# Reading an antibody interface with a bacterial transcriptional regulator

The starting design is an antibody Fv that meets its target, a transcriptional regulator from Pseudomonadota, mainly through heavy chain (HC) loops, with a smaller light chain (LC) contribution. All structures and binding outcomes here come from computation, not measurement.

Target sequence: MLTRLLQRLTGERQAEAPKTAATETYKGFTIHAAPRKDDDGWRVAGRIERETDAGTQSHEFIRADAFPDQDAAVTVTLRKAQQMIDQLGPRVFDQTR

Starting design: VH: EVQLVESGPGLVKPSETLSLTCTVSRFSNLFYKWTWIRQPPGKGLEWIGGIDPFVGPYYSSWAKSRVTISVDTSKNQFSLKLSSVTAADTAVYYCARRRDSIDKVTDIIDLWGQGTLVTVSS VL: DIQMTQSPSSLSASVGDRVTITCQSIKSSSLNSIGWYQQKPGKAPKLLIYEASSLESGVPSRFSGSGSGTDFTLTISSLQPEDFATYYCAGLGALGNLYTFGQGTKVEIK

In silico complex, binder last:
Amino acid sequence: MLTRLLQRLTGERQAEAPKTAATETYKGFTIHAAPRKDDDGWRVAGRIERETDAGTQSHEFIRADAFPDQDAAVTVTLRKAQQMIDQLGPRVFDQTR
Amino acid sequence: EVQLVESGPGLVKPSETLSLTCTVSRFSNLFYKWTWIRQPPGKGLEWIGGIDPFVGPYYSSWAKSRVTISVDTSKNQFSLKLSSVTAADTAVYYCARRRDSIDKVTDIIDLWGQGTLVTVSS
Amino acid sequence: DIQMTQSPSSLSASVGDRVTITCQSIKSSSLNSIGWYQQKPGKAPKLLIYEASSLESGVPSRFSGSGSGTDFTLTISSLQPEDFATYYCAGLGALGNLYTFGQGTKVEIK
Repeated sequence: MLTRLLQRLTGERQAEAPKTAATETYKGFTIHAAPRKDDDGWRVAGRIERETDAGTQSHEFIRADAFPDQDAAVTVTLRKAQQMIDQLGPRVFDQTR
Repeated sequence: EVQLVESGPGLVKPSETLSLTCTVSRFSNLFYKWTWIRQPPGKGLEWIGGIDPFVGPYYSSWAKSRVTISVDTSKNQFSLKLSSVTAADTAVYYCARRRDSIDKVTDIIDLWGQGTLVTVSS
Repeated sequence: DIQMTQSPSSLSASVGDRVTITCQSIKSSSLNSIGWYQQKPGKAPKLLIYEASSLESGVPSRFSGSGSGTDFTLTISSLQPEDFATYYCAGLGALGNLYTFGQGTKVEIK
């Protein structure tokens, strides 16, 4: 609820969906870094995906961290996603809010 | 149950370096940032800075020139060094945990140490 | 650094009174990332409210938070003897990694 509401609020002045700024494969997962521009700078945000025989599993995330530089936000997004994968593995798709 | 305990000298001489350590009973780098706050006697809370184990330290604007914050995850500790102290640095120093949930946009201080008084005096 | 200004700096109230404390930031936060903390003498602060209006677990329901943008309010609907304390608002600084406290509001028994 809050994550999706925040994404709508931060994108209010733009009709277009945020775009992936970088993609990385990590330990069989795909990380999509998609920082969001808002009044505080570039917000750390992204998506972790894994391909299975049954389809694609996906987990979206957004954080309080923001940076004036988009490349910095991308770097932190990738690092935080890698840590989630390292600590949770496939359970990253079981995470609840 | 997670606990934070500040340790270090309670008396520091002017011009020297104040050095404190926070020991955390259960250290987790995921979903948390670690921070230092101080409170001069009879005055309000003042945020010093903190550390995200994956991003590095961050400081208030006044702290940048004199403060170093670091973390040692193998010892479940993070630390504060404040250089060139004066009487104005006399305060109760708190270590604290900032909740940094990947799925939440709000970042709050949800757990505090009991605090330790550091007096700067000759 | 972003300043957080609380009002009033102190107040006197009786048990049962409704108490309102305000917090104003210079910069609007799109995240509504204001927290409210209670501190009793000789003790560490305790979180009451997060995200401007969400009640932290274990905090009595007489505490509530409201507001958005630059203006936020903490309300105690019926003041209890254990509520005499100093209250701080706090929020994220310029880049979300930074933090700033208001100067505090002391609530005293009348």

Numbering runs sequentially along each chain. Binder residues carry HC or LC, and unmarked residues are the target's. CDR-H1 and CDR-H2 lie against the helix spanning Val76 to Leu88, CDR-H3 reaches the stretch from Ile62 to Asp65, and the LC touches Arg43, Ala66 and Pro68. Each candidate is built on and compared with the baseline, the best design so far.

## Around the rim

HC Val55 packs on Phe67 and Val76, and HC Asp103 forms a salt bridge with Arg97. What follows from the replacements HC V55T and D103V? The pair is predicted to be tolerated, and the baseline stays. HC Thr55 keeps only Val76, and HC Val103 merely grazes Gln95. New packing by HC Ile102 and HC Asp107 may offset these losses.

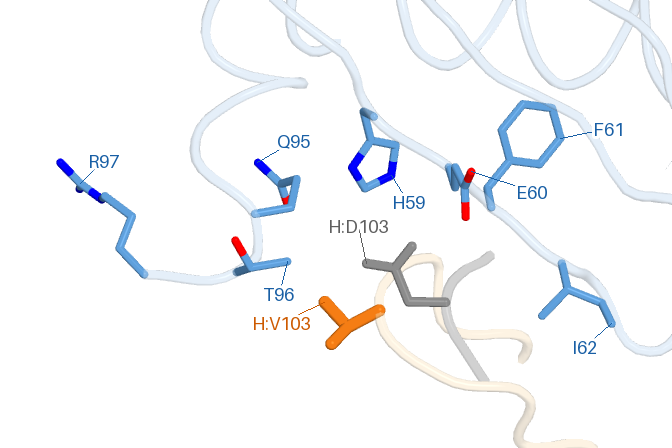
HC D103V near Gln95, Thr96 and Arg97, with the old side chain gray, the new one orange and target residues blue. The close-ups each come from a single predicted structure, whose polar contacts are dashed; the text follows the consensus of the predictions, so the two can differ.

How does a candidate with HC F31L and LC L95A fare? HC Phe31 has no steady contact, while LC Leu95 packs on Pro68 and shares a backbone hydrogen bond with Ala66. Predicted binding is about the same, so neither replacement is kept. HC Leu31 brushes Gln87, and LC Ala95 gives up both interactions, suggesting that leucine adds little there.

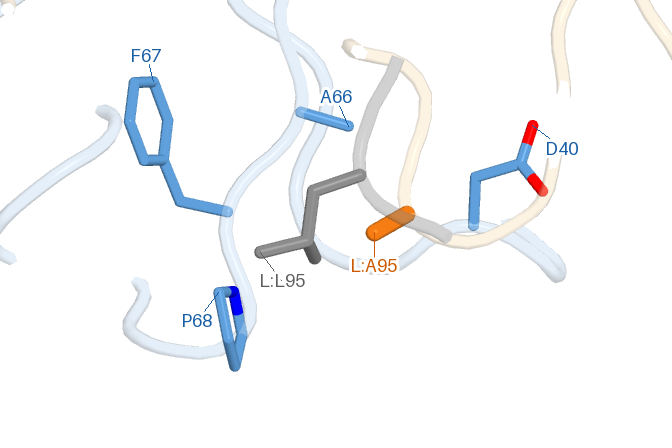
LC L95A beside Asp40, Ala66, Phe67 and Pro68.

HC Ser101 lightly touches Ile62 and Arg63, as HC Asp107 does Ala64. What about the longer side chains of HC S101M and D107E? They are predicted to be tolerated, leaving the baseline unchanged. HC Met101 packs on Arg97 and HC Glu107 on Ala64, but the glutamate also approaches Asp65, where repulsion may cancel any gain.

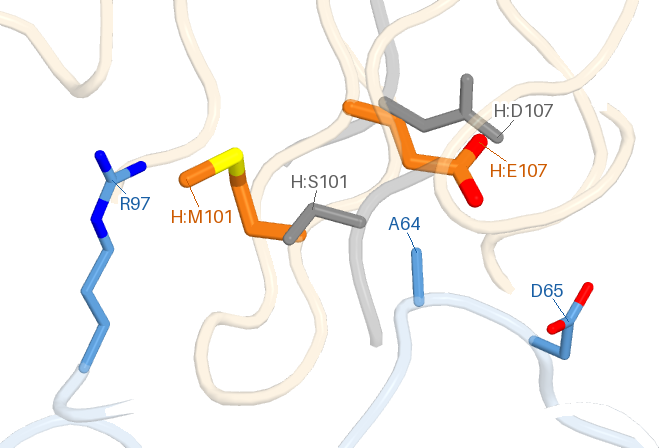
HC S101M and D107E with Ala64, Asp65 and Arg97.

Does LC K27P, replacing a lysine that skims Asp39, make a difference? No real change is predicted, and the baseline holds. Proline makes no steady contact, so this position seems peripheral.

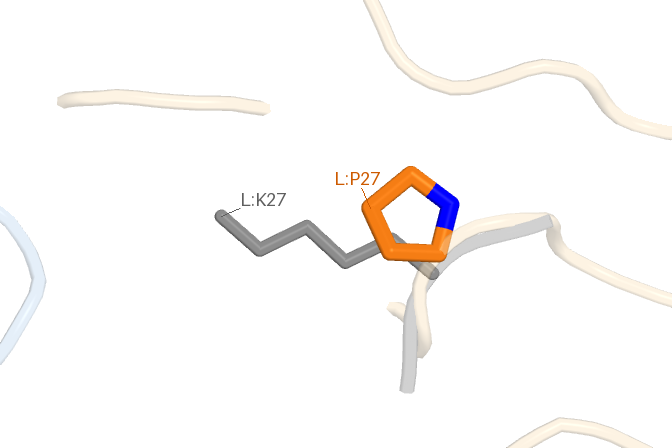
LC K27P, with the old binder overlaid on the new pose and no target residue close enough to draw.

## The helix face and CDR-H3

HC Phe54 packs on Gln83 and makes a backbone hydrogen bond to Arg79. What does HC F54L do? This candidate is expected to be a stronger binder and becomes the baseline. Leucine keeps both interactions and adds packing on Lys80, while HC Val105 takes over from LC Leu31 against Arg43. A branched aliphatic side chain probably fits among the helix's long side chains better than a flat ring.

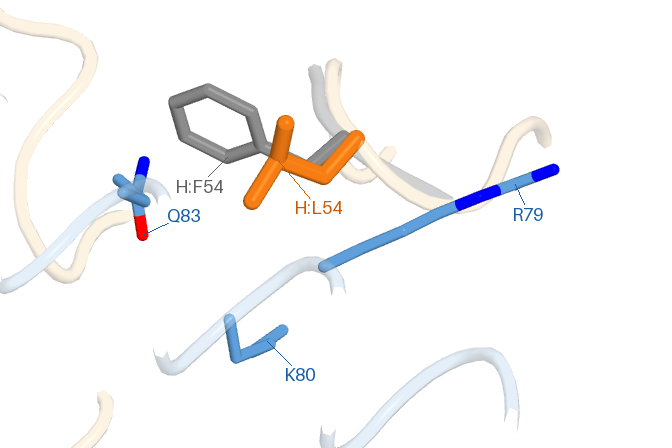
HC F54L against Arg79, Lys80 and Gln83.

HC Ile102 now packs on Arg63 and Met84 and pairs its backbone with Ile62. What if HC I102Y accompanies HC L54S, which removes the leucine lying on Lys80 and Gln83? A weaker binder is expected, so the baseline stands. HC Ser54 trades packing for hydrogen bonds to those two residues. HC Tyr102 packs on His59 and Met84 but loses the Ile62 bond, and LC Leu95 loses its bond to Ala66. Exposed hydrogen bonds may poorly repay lost packing, though neither replacement is isolated.

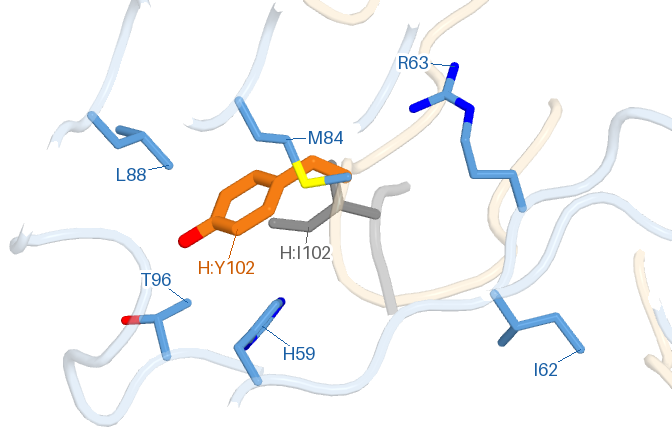
HC I102Y among His59, Ile62, Arg63 and Met84.

How do HC F31Y, I102Y and V105P fare together with LC S33Y? HC Phe31 grazes Arg63 and Leu88, HC Ile102 sits as before, HC Val105 packs on Arg43, Ile62 and Ala64, and LC Ser33 has no steady contact. The combination is predicted to be advantageous, and all four enter the baseline.

HC Tyr31 packs on Arg63, while HC Tyr102 reaches His59 and Arg97 and this time keeps the Ile62 bond. HC Pro105 retains Arg43 and Ile62 and may stiffen the loop; LC Tyr33 makes no steady contact. Credit cannot be divided, but tyrosine evidently can be accommodated at HC 102.

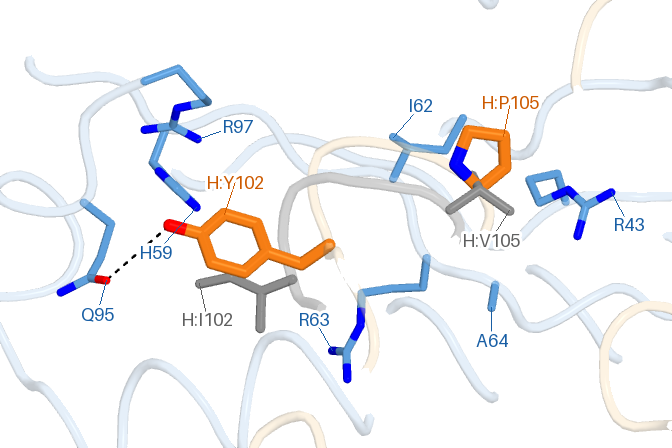
HC I102Y and V105P with Arg43, His59, Ile62 and Arg97.

## The Asp40 loop and the central strip

LC Leu92 packs on Ala64, and LC Leu95 holds Ala66 and Pro68. What comes of LC L92A with L95R? The candidate is expected to be a stronger binder, and both replacements carry forward. LC Ala92 loses contact, but LC Arg95 preserves the leucine's interactions, adds packing on Ala66 and hydrogen-bonds to the Asp40 backbone. HC Asp100 also settles on Ala64, and HC Ser101 gains a backbone hydrogen bond to Arg63. Arginine's reach may help, as may the room opened beside Ala64.

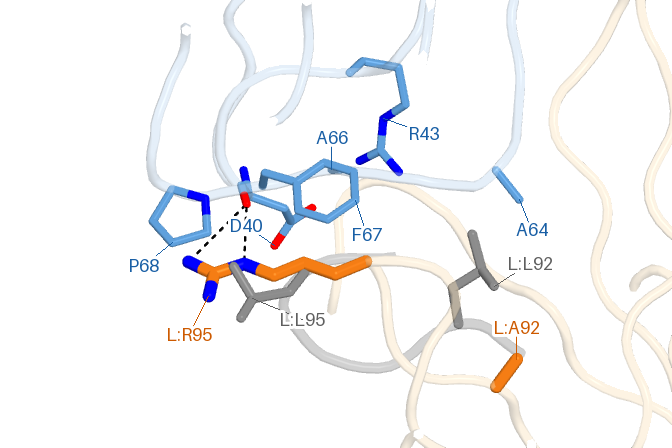
LC L95R and L92A near Asp40, Ala64, Ala66 and Pro68.

What happens with HC Y58F, D100N, S101I and T106I? HC Asp100 forms a salt bridge with Arg63 and both packs on and hydrogen-bonds to Ala64, although it lies near Asp65. HC Ser101 bonds to Arg63, while HC Tyr58 and HC Thr106 just brush Asp65 and Ala64, respectively. The set is predicted to be severely damaging and is dropped.

HC Asn100 packs on Arg63 and bonds to the Ile62 backbone, but cannot form a salt bridge. HC Phe58 and HC Ile101 lack steady contacts, HC Ile106 still only brushes Ala64, and HC Tyr102 loses its Ile62 bond. Disruption of this polar network is a plausible cause.

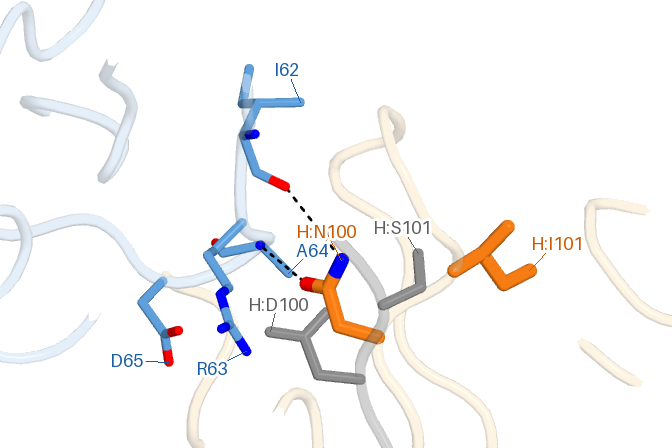
HC D100N and S101I alongside Ile62, Arg63, Ala64 and Asp65.

## Across the CDR1 and CDR3 loops

LC Ile34 has no steady target contact, so what does LC I34L change? It is predicted to be tolerated, without displacing the baseline. Leucine likewise stays clear of the target, consistent with a conservative swap outside the interface.

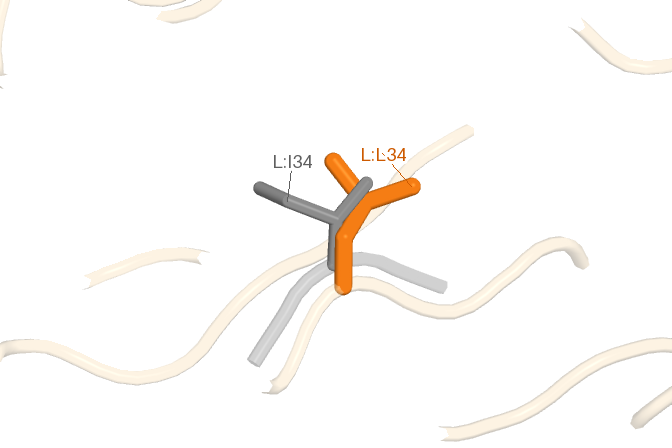
LC I34L, with no target residue near enough to draw.

HC Leu30 packs on Gln83, Met84, Gln87 and Leu88, whereas LC Asn97 has no steady contact. Where do HC L30S and LC N97F lead? A much weaker binder is expected, and the baseline remains. HC Ser30 makes backbone hydrogen bonds to Arg63 and Gln87 but packs only on Gln83. LC Phe97 lands on Asp65 and Phe67. Stripping leucine from a hydrophobic patch may be costly, and so may crowding a charged aspartate with a ring.

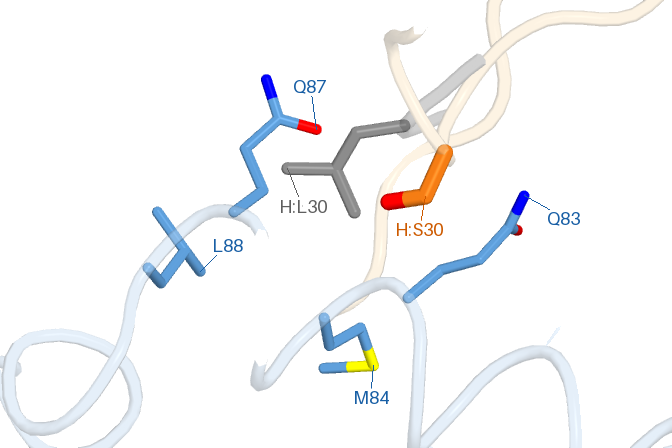
HC L30S facing Gln83, Met84, Gln87 and Leu88.

What about HC D100Y with D103P? The first replaces the aspartate engaging Arg63 and Ala64, the second one that now only skims Ile62, Thr96 and Arg97. This pair is predicted to be highly damaging and is set aside. HC Tyr100 simply packs on Arg63, HC Pro103 hardly touches the target, and the bonds from HC Ser101 and HC Tyr102 to Arg63 and Ile62 disappear. Both candidates lacking HC Asp100 suggest its charge matters, though proline could also distort the loop.

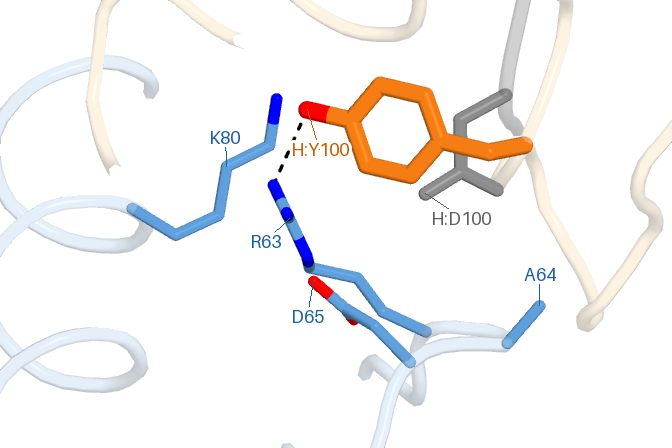
HC D100Y near Arg63, Ala64, Asp65 and Lys80.

HC Tyr102 currently packs on His59 and Gln95 and bonds to the Ile62 and Thr96 backbones, while LC Arg95 spans Asp40, Ala66 and Pro68. How do HC Y102F and LC R95I compare? The candidate is expected to be a weaker binder, so neither is adopted. HC Phe102 keeps the Ile62 bond but shifts onto Phe61, Arg63 and Met84, losing Thr96. LC Ile95 packs on Asp40 and Pro68 without either hydrogen bond. Both remove side-chain hydrogen bond donors, which may explain the decline.

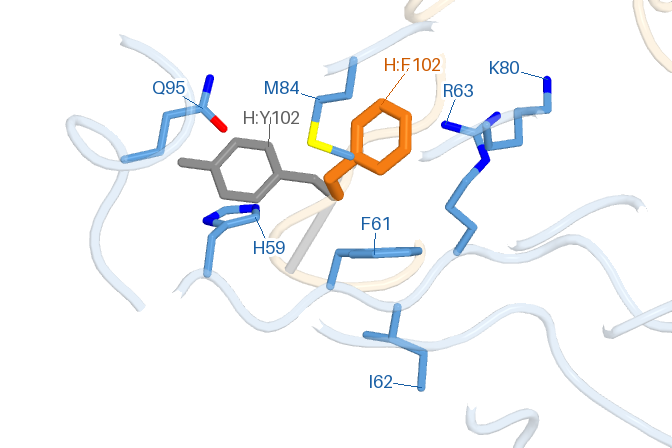
HC Y102F among His59, Phe61, Ile62, Arg63 and Met84.

Does a polar residue in place of that same LC Arg95 behave differently, when LC R95N joins LC Y33W, replacing a tyrosine that grazes Arg43 and Ala64? The prediction is a far weaker binder, and the baseline is retained. LC Asn95 keeps only the Ala66 backbone bond, LC Trp33 has no steady contact, and LC Ser30 loses its bond to Asp40. Asparagine is probably too short to stand in for arginine, though tryptophan may contribute.

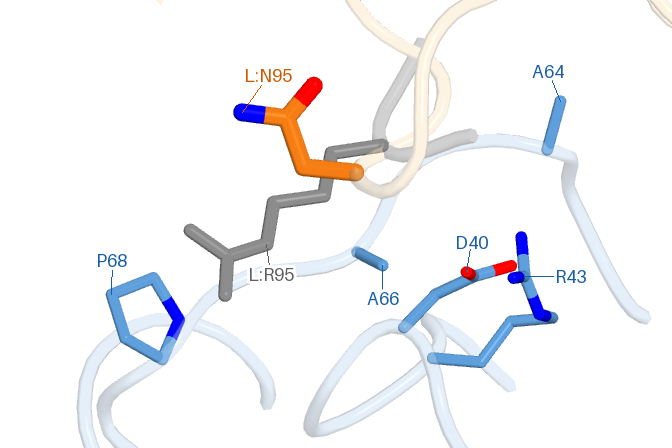
LC R95N with Asp40, Arg43, Ala66 and Pro68.

HC Tyr31 packs on Arg63, LC Ser30 hydrogen-bonds to Asp40, LC Leu31 packs on Arg43, and LC Tyr33 lightly touches Arg43 and Ala64. What results from HC Y31F with LC S30N, L31W and Y33L? Together they are predicted to be damaging and are not kept. HC Phe31 only grazes Arg63 and Gln87, LC Asn30 lets go of Asp40, LC Trp31 still packs on Arg43, and LC Leu33 brushes Ala64. HC Asn29 and HC Tyr102 also lose backbone bonds, so several small losses may add up.

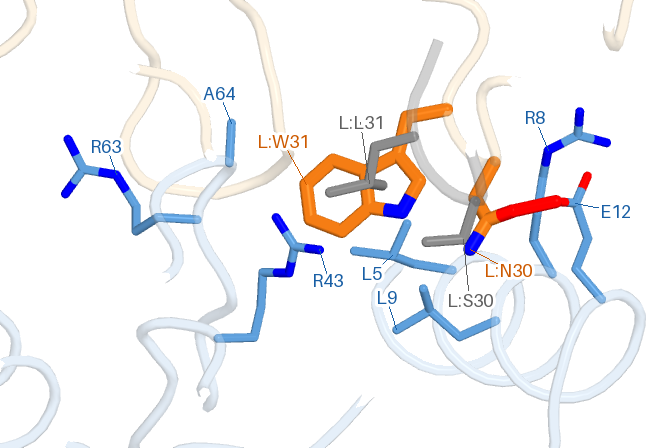
LC L31W and S30N, with the old binder overlaid on the new pose, near target residues including Arg43, Arg63 and Ala64.

## What this target wants

The best design carries HC F31Y, F54L, I102Y and V105P with LC S33Y, L92A and L95R. It is expected to be a much stronger binder than the start, and its interface is modelled with confidence.

Final design: VH: EVQLVESGPGLVKPSETLSLTCTVSRFSNLYYKWTWIRQPPGKGLEWIGGIDPLVGPYYSSWAKSRVTISVDTSKNQFSLKLSSVTAADTAVYYCARRRDSYDKPTDIIDLWGQGTLVTVSS VL: DIQMTQSPSSLSASVGDRVTITCQSIKSSSLNYIGWYQQKPGKAPKLLIYEASSLESGVPSRFSGSGSGTDFTLTISSLQPEDFATYYCAGAGARGNLYTFGQGTKVEIK

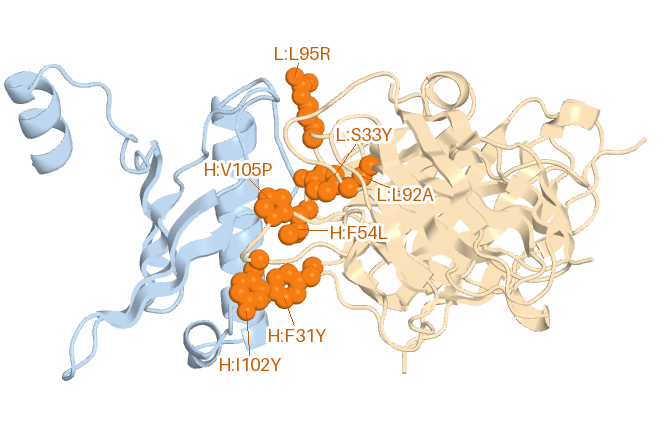
The final complex, with the target pale blue, the binder pale orange and side chains differing from the start as orange spheres.

Along the helix, the predictions favor aliphatic packing: leucine at HC 54, the only gain isolated to one replacement, and leucine at HC 30 over Met84 and Leu88. In the center they favor keeping HC Asp100 paired with Arg63, flanked by HC Tyr31, HC Pro105 and an HC Tyr102 whose backbone bonds to Ile62. The salt bridges from HC Lys33 to Asp65 and HC Asp52 to Lys80 persist but are untested. Toward Asp40, the predictions favor a long hydrogen bond donor, arginine, at LC 95, alongside LC Ala92 and LC Ser30.

Most of this evidence comes from grouped replacements. With that caution, the predictions argue against serine at HC 30 or 54, removing the charge at HC 100, and shortening LC Arg95 once it is in place.